The nanobody in this study covered a mostly helical patch on glutaredoxin from Endozoicomonas montiporae, where leucine and tyrosine side chains lay between acidic residues.

Target sequence: MRITMVKKRMADGLHCKKCIDVQKRLEESGFVSRITHFADYVENDAGSEGALLADYYQVDKAPFFIVEEEGKEARIYTIYFKLVKDVLEKTAA

Starting nanobody: QVQLVEYGGGSVQAGGYLRLSCVASGSISSFNIMGWYRQAPGKERELVASITRGGRTDYADSVKGRFTISRDNAKNTVYLQMNSLKPEDTAVYYCAAFRFYLGFTSYWGQGTQVTVSS

Here is the predicted structure of the unmutated complex.
């Protein structure tokens, strides 16, 4: 299982407030080690990894999560608590 | 590794047309997105058109109705048909391809100049 977190990086170089808050929740819950990859959506760079992922999966919010399992379609989560309930609490690390 | 080479750039009068080709040195079927980007002097690089592996297309507002992206997997080629060209379409056009499975991989062409004169 691969879990990618996409965070928005604003033009000033800082991550968005919600991205920072969700990152802190991951750290405090002990789930941060379940995130296998971090990607930045760089504001004003349509070629950034996060911008391409957001376009491909048709996501207009940040942060969001992409859950991938071999042989399955990717699952997209834009709500942290739903990721926890549907994925992180139901699967071993 | 895959190399991308753009063809079909050049000079044309406003109202004219060009067809760009992007030929890959290997299979393009594994890429999640392929697309065309452009950069004019002194401007940021912008998306022009993209096509997903499943065939979904997306266009910048400034080119909708004038430009068409398409792909031919058998020829490992992506095309950009550019109609009703305007001077503001003048830029270096880049082909790009992206894969998100097992990490992020991007490939970029060297670019081809498109010049649209009045």
């Amino acid at each position: 299982m691969r879990i990618t977190m996409v965070k928005k990086r604003m033009a000033d170089g800082l991550h968005c407030k919600k991205c920072i808050d969700v990152q802190k929740r991951l750290e405090e819950s002990g789930f941060v080690s379940r995130i296998t990859h971090f990607a930045d959506y760089v504001e004003n760079d349509a070629g950034s990894e996060g911008a391409l992922l957001a376009d491909y999966y048709q996501v207009d919010k940040a942060p969001f999560f992409i859950v991938e399992e071999e042989g399955k379609e990717a699952r997209i989560y834009t709500i942290y608590f739903k990721l926890v309930k549907d994925v992180l609490e139901k699967t071993a690390a | 590794q895959v190399q991308l080479v753009e063809y079909g750039g050049g000079s044309v009068q406003a109202g004219g047309y060009l067809r760009l080709s992007c030929v890959a040195s290997g299979s393009i079927s594994s890429f999640n997105i392929m697309g065309w980007y452009r950069q004019a002097p002194g401007k940021e690089r912008e998306l022009v058109a993209s096509i997903t592996r499943g065939g979904r297309t997306d266009y910048a507002d400034s080119v909708k109705g004038r430009f068409t992206i398409s792909r031919d997997n058998a020829k490992n080629t992506v095309y950009l048909q550019m109609n009703s060209l305007k001077p503001e379409d003048t830029a270096v056009y880049y082909c790009a391809a992206f894969r998100f499975y097992l990490g992020f991989t991007s490939y970029w062409g060297q670019g081809t100049q498109v010049t649209v004169s009045s």

Residues are numbered sequentially along each chain, without an antibody numbering scheme. All structures and binding effects here were computed, and none was tested experimentally.

At the start, the binder's N32, I33 and T52 gathered around target Y56, while F98, F100 and F104 in its CDR3 loop rested on target L52. Each variant carried swaps in the binder and was compared with the incumbent, the best design up to that point.

## Variant 1: N32K and F104Y

Swapping N to K at position 32 and F to Y at position 104 made the nanobody less likely to bind, by the model. Binder N32 had hydrogen-bonded to target Y56, and F104 had lain against target E49 and L52. The variant could not be placed reliably, and either swap might have been responsible.

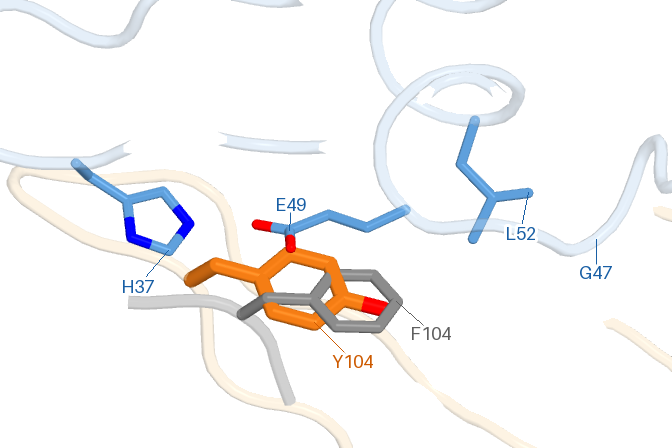
F104Y is shown near target G47, E49 and L52, with the old side chain gray, the new one orange and target residues blue. Here and below, any dashes link polar atoms that lie close in one sampled model; a bond that most other predictions lack is treated as absent in the text.

## Variant 2: R53D

With R to D at position 53, in CDR2, predicted binding was essentially unchanged. The arginine had only grazed target Y56, whereas the aspartate sat against it and formed a hydrogen bond. That brought no net benefit, and the starting design stayed.

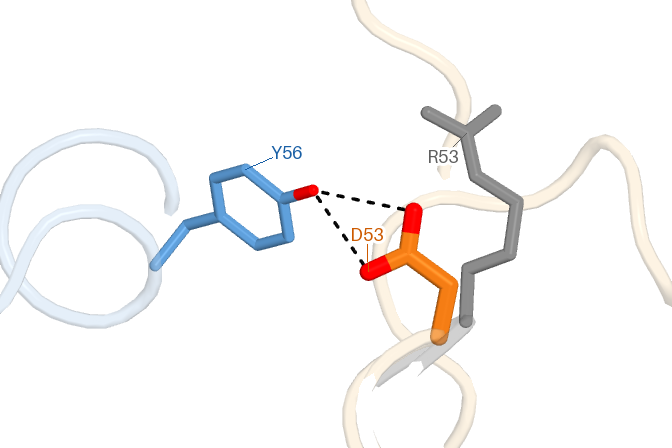
R53D is shown beside target Y56.

## Variant 3: I33P, R53Y and G103K

Combining I to P at position 33, R to Y at position 53 and G to K at position 103 was predicted to bind far worse. No dependable pose emerged. Of the original residues, only I33 had made firm contact, with target Y56. Proline could have distorted CDR1, though it was not tested alone.

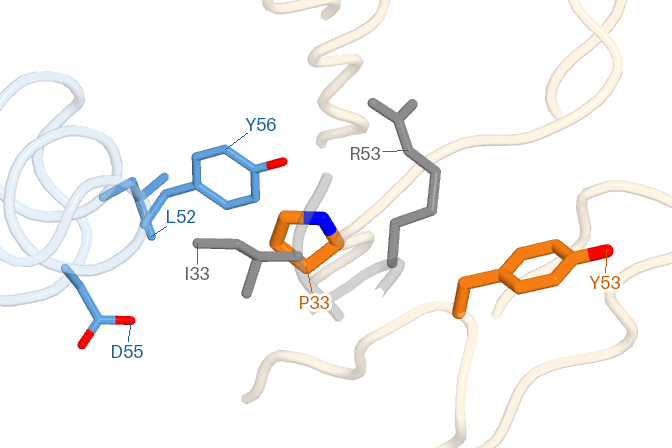
I33P and R53Y are shown with target L52, D55 and Y56.

## Variant 4: I33W

A single swap, I to W at position 33, was predicted to bind worse. The model no longer settled on a pose, suggesting that the space beside target Y56 suited isoleucine better than a bulky double ring.

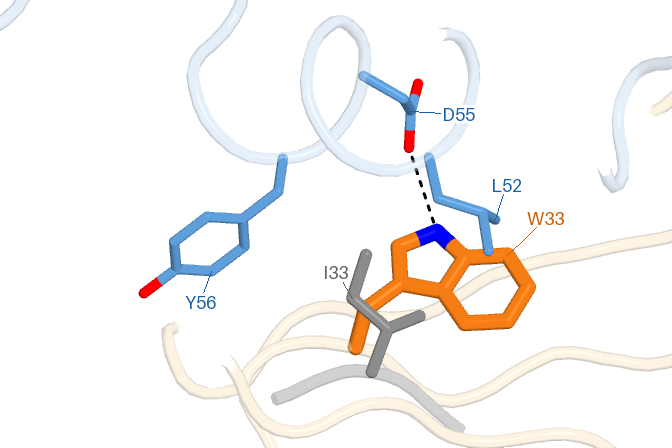
I33W is shown near target L52, D55 and Y56.

## Variant 5: F98H

Changing F to H at position 98 made binding more likely, by the model. The smaller, more polar histidine leaned on target L52 just as phenylalanine had, so that contact did not explain the gain. Elsewhere, binder Y37 moved from target A46 to G47, binder L47 met target A46, and binder L102 reached target R2, while binder R56 lost its hydrogen bond to the target's Y56 backbone. This variant became the incumbent.

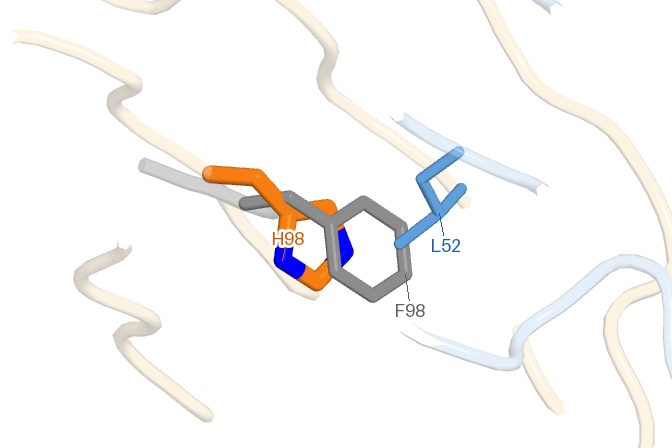
F98H is shown against target L52.

## Variant 6: I33P, Y101F and L102M

The model rated I to P at position 33, Y to F at position 101 and L to M at position 102 as far less likely to bind. In the incumbent, I33 touched target L52 and Y56, Y101 brushed target E68 and E70, and L102 contacted target R2 and E68. The variant had no trustworthy pose, like the earlier one carrying P33, which cast suspicion on proline without isolating it.

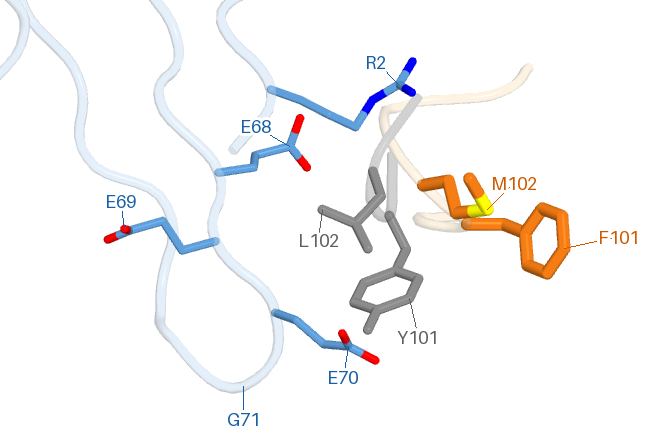
L102M and Y101F are shown near target R2 and E68 through G71.

## Variant 7: F100T

Predicted binding worsened with F to T at position 100. Phenylalanine had spanned target L52, L53 and Y56, but threonine reached only L53. Binder F104 picked up L53 as well, yet a small polar side chain seemed a poor cover for this hydrophobic patch.

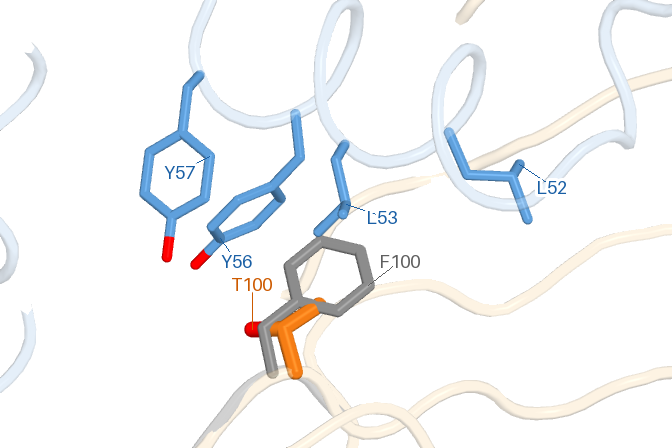
F100T is shown with target L52, L53, Y56 and Y57.

## Variant 8: R53I and F104I

Pairing R to I at position 53 with F to I at position 104 was predicted to bind much worse. In the incumbent, R53 hydrogen-bonded to target Y56, which isoleucine could not do. Binder I104 kept target E49 and L52 and added L53. Framework contacts also rearranged, with binder R45 gaining a salt bridge to target D45 and binder R56 losing one to target D55. The lost polar contacts near target Y56 may have outweighed the additions.

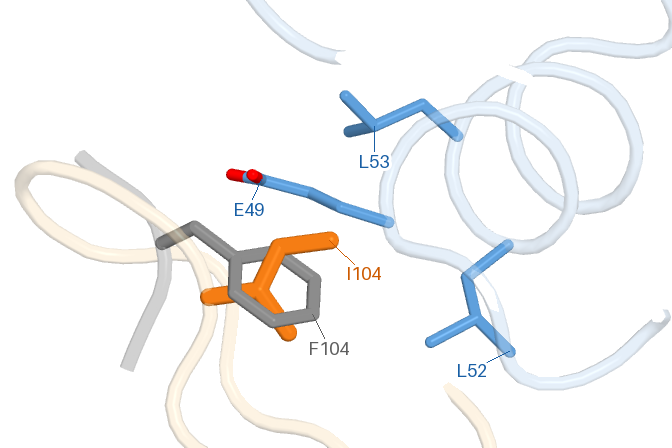
F104I is shown with target E49, L52 and L53.

## Variant 9: L102I and G103N

Binding became less likely, by the model, with L to I at position 102 and G to N at position 103. Binder L102 had lain against target R2 and E68 and made a backbone hydrogen bond to E68. Isoleucine merely skimmed R2, and N103 found no lasting partner. The pose shifted, and binder N32 lost its hydrogen bond to target Y56. Branching near the backbone or losing glycine's flexibility might have reshaped CDR3.

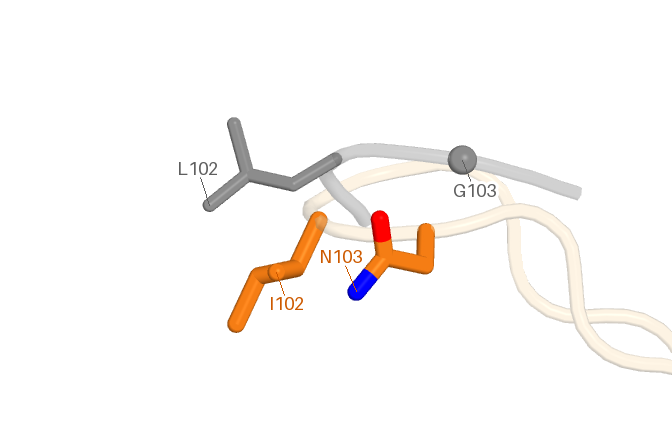
L102I and G103N are shown with the old binder laid onto the new pose and no target residue near enough to draw.

## Variant 10: S30N, N32D and D58F

Together, S to N at position 30, N to D at position 32 and D to F at position 58 left predicted binding about level. Position 30 stayed off the target, and D32 preserved the hydrogen bond to target Y56. Binder F58 removed a negative charge near target D55 and touched target A46, but binder L102 let go of target R2. The effects may have cancelled, and the incumbent remained.

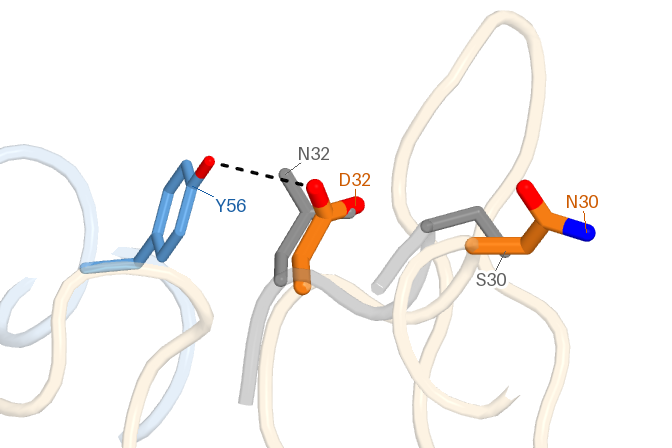
N32D and S30N are shown with target Y56.

## Variant 11: F100D and L102F

The variant with F to D at position 100 and L to F at position 102 was predicted to bind far worse. Its pose was unresolved. Burying a charge where F100 had covered target L52, L53 and Y56 would plausibly be costly, although the larger ring at 102 could also have disturbed the contact with target E68.

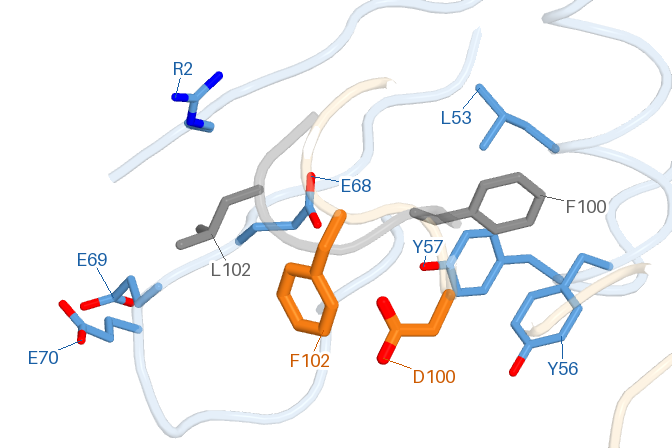
L102F and F100D are shown on the earlier design's pose, near target R2, L53, Y56, Y57 and E68.

## Variant 12: F100Y

Swapping F to Y at position 100 alone made the nanobody far less likely to bind, by the model. Adding just a hydroxyl left no convincing pose. The site by target L52, L53 and Y56 apparently lacked either room or a partner for that polar group.

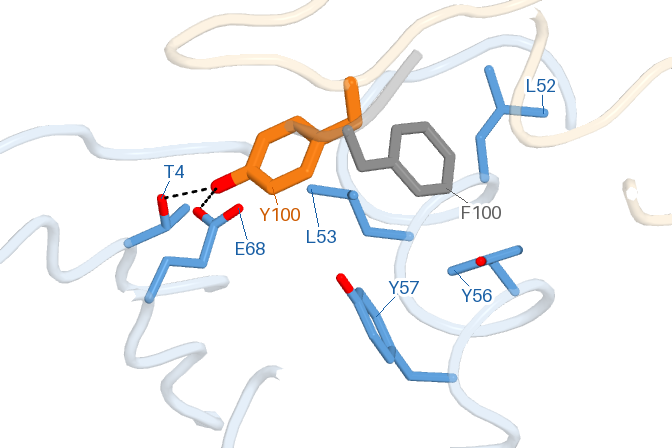
F100Y is shown among target T4, L52, L53, Y56, Y57 and E68.

## Variant 13: G54F

With G to F at position 54, the nanobody was predicted to bind better. Glycine had made no consistent contact, while the new ring settled against target Y56, probably burying more of it. Binder L102 also traded target R2 for E70. F54 joined H98 in the incumbent.

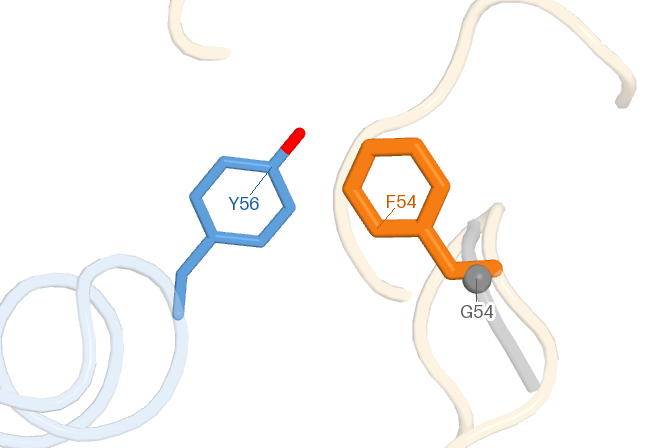
G54F is shown beside target Y56.

## Variant 14: R56G

The swap of R to G at position 56 lowered the modeled likelihood of binding. Binder R56 had hydrogen-bonded to the backbone of target D55 and rested on target Q58. Glycine did neither, and the lost positive charge had probably suited this acidic edge.

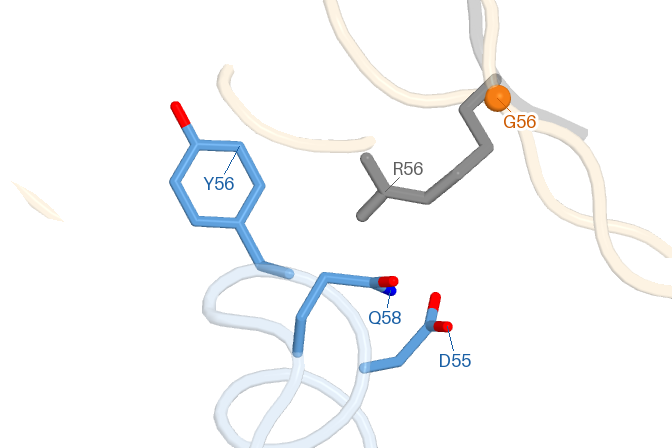
R56G is shown near target D55, Y56 and Q58.

## Variant 15: D58L and Y101F

Changing D to L at position 58 and Y to F at position 101 was predicted to bind better. Leucine replaced a likely repulsion from target D55 with direct contact, and F101 sat against target E68, which tyrosine had only brushed. Binder F104 lost target L52. Either swap could have helped, especially as removing D58 had brought no net gain in variant 10. Both were carried forward.

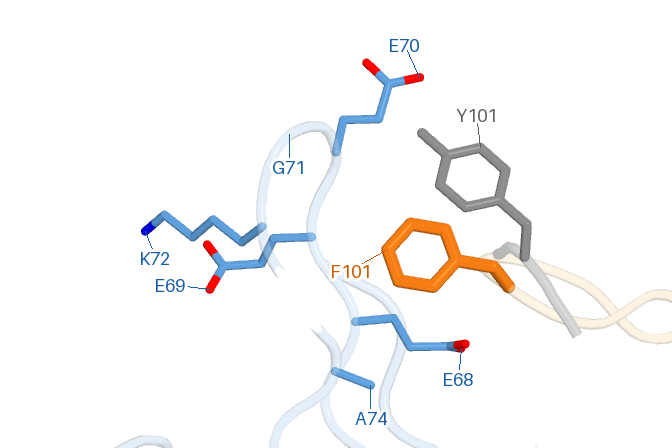
Y101F is shown near target E68 through K72, and A74.

## Variant 16: R53D, F100V and L102Q

By the model, R to D at position 53, F to V at position 100 and L to Q at position 102 together made binding more likely. Binder D53 added a hydrogen bond to target Y56, V100 kept target L53 and Y56 while reaching Y57, and Q102 retained only the backbone hydrogen bond to target E68. Binder F101 moved onto target Y56 and F104 regained target L52, though binder N32 and R56 lost hydrogen bonds.

Valine resembles threonine in size, hinting that nonpolar character mattered more than bulk at position 100. No swap could be credited alone, however, and D53 by itself had earlier been neutral. All three were kept.

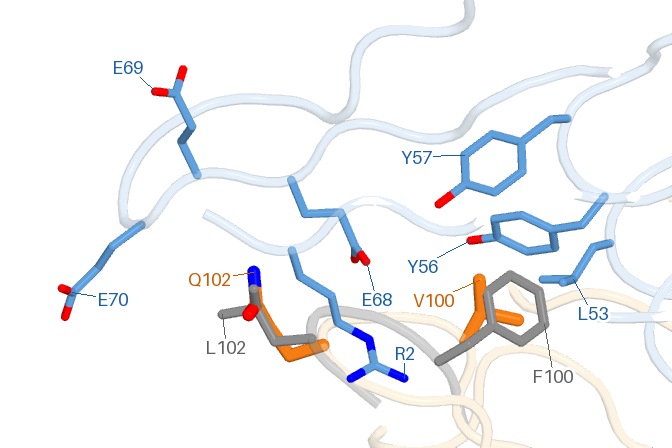
F100V and L102Q are shown with target R2, L53, Y56, Y57 and E68 through E70.

## What this target wants

Variant 16 was the best overall, with a confidently modeled interface, and was predicted to bind far better than the start. It carried R53D, G54F, D58L, F98H, F100V, Y101F and L102Q.

Final nanobody: QVQLVEYGGGSVQAGGYLRLSCVASGSISSFNIMGWYRQAPGKERELVASITDFGRTLYADSVKGRFTISRDNAKNTVYLQMNSLKPEDTAVYYCAAHRVFQGFTSYWGQGTQVTVSS

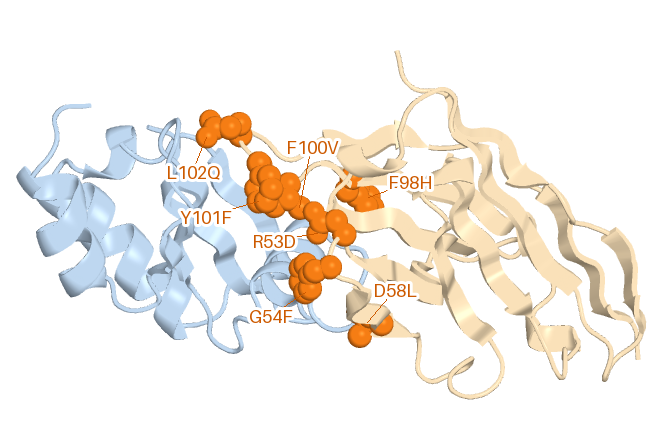
The final complex is shown with the target pale blue, the binder pale orange and the changed side chains as orange spheres.

The predictions favored surrounding target Y56 with isoleucine at binder position 33, a hydrogen-bonding side chain at 53 and an aromatic ring at 54. Over target L52, L53 and Y57, they favored histidine at binder 98, a nonpolar residue at 100 and the original phenylalanine at 104. At the acidic edges, the best design kept binder R56 beside target D55, had no negative charge at binder 58, and held the backbone hydrogen bond from binder 102 to target E68.

The model argued against tryptophan at binder 33, glycine at 56, and threonine or tyrosine at 100. Proline at 33 and aspartate at 100 also looked risky, though both appeared only alongside other swaps.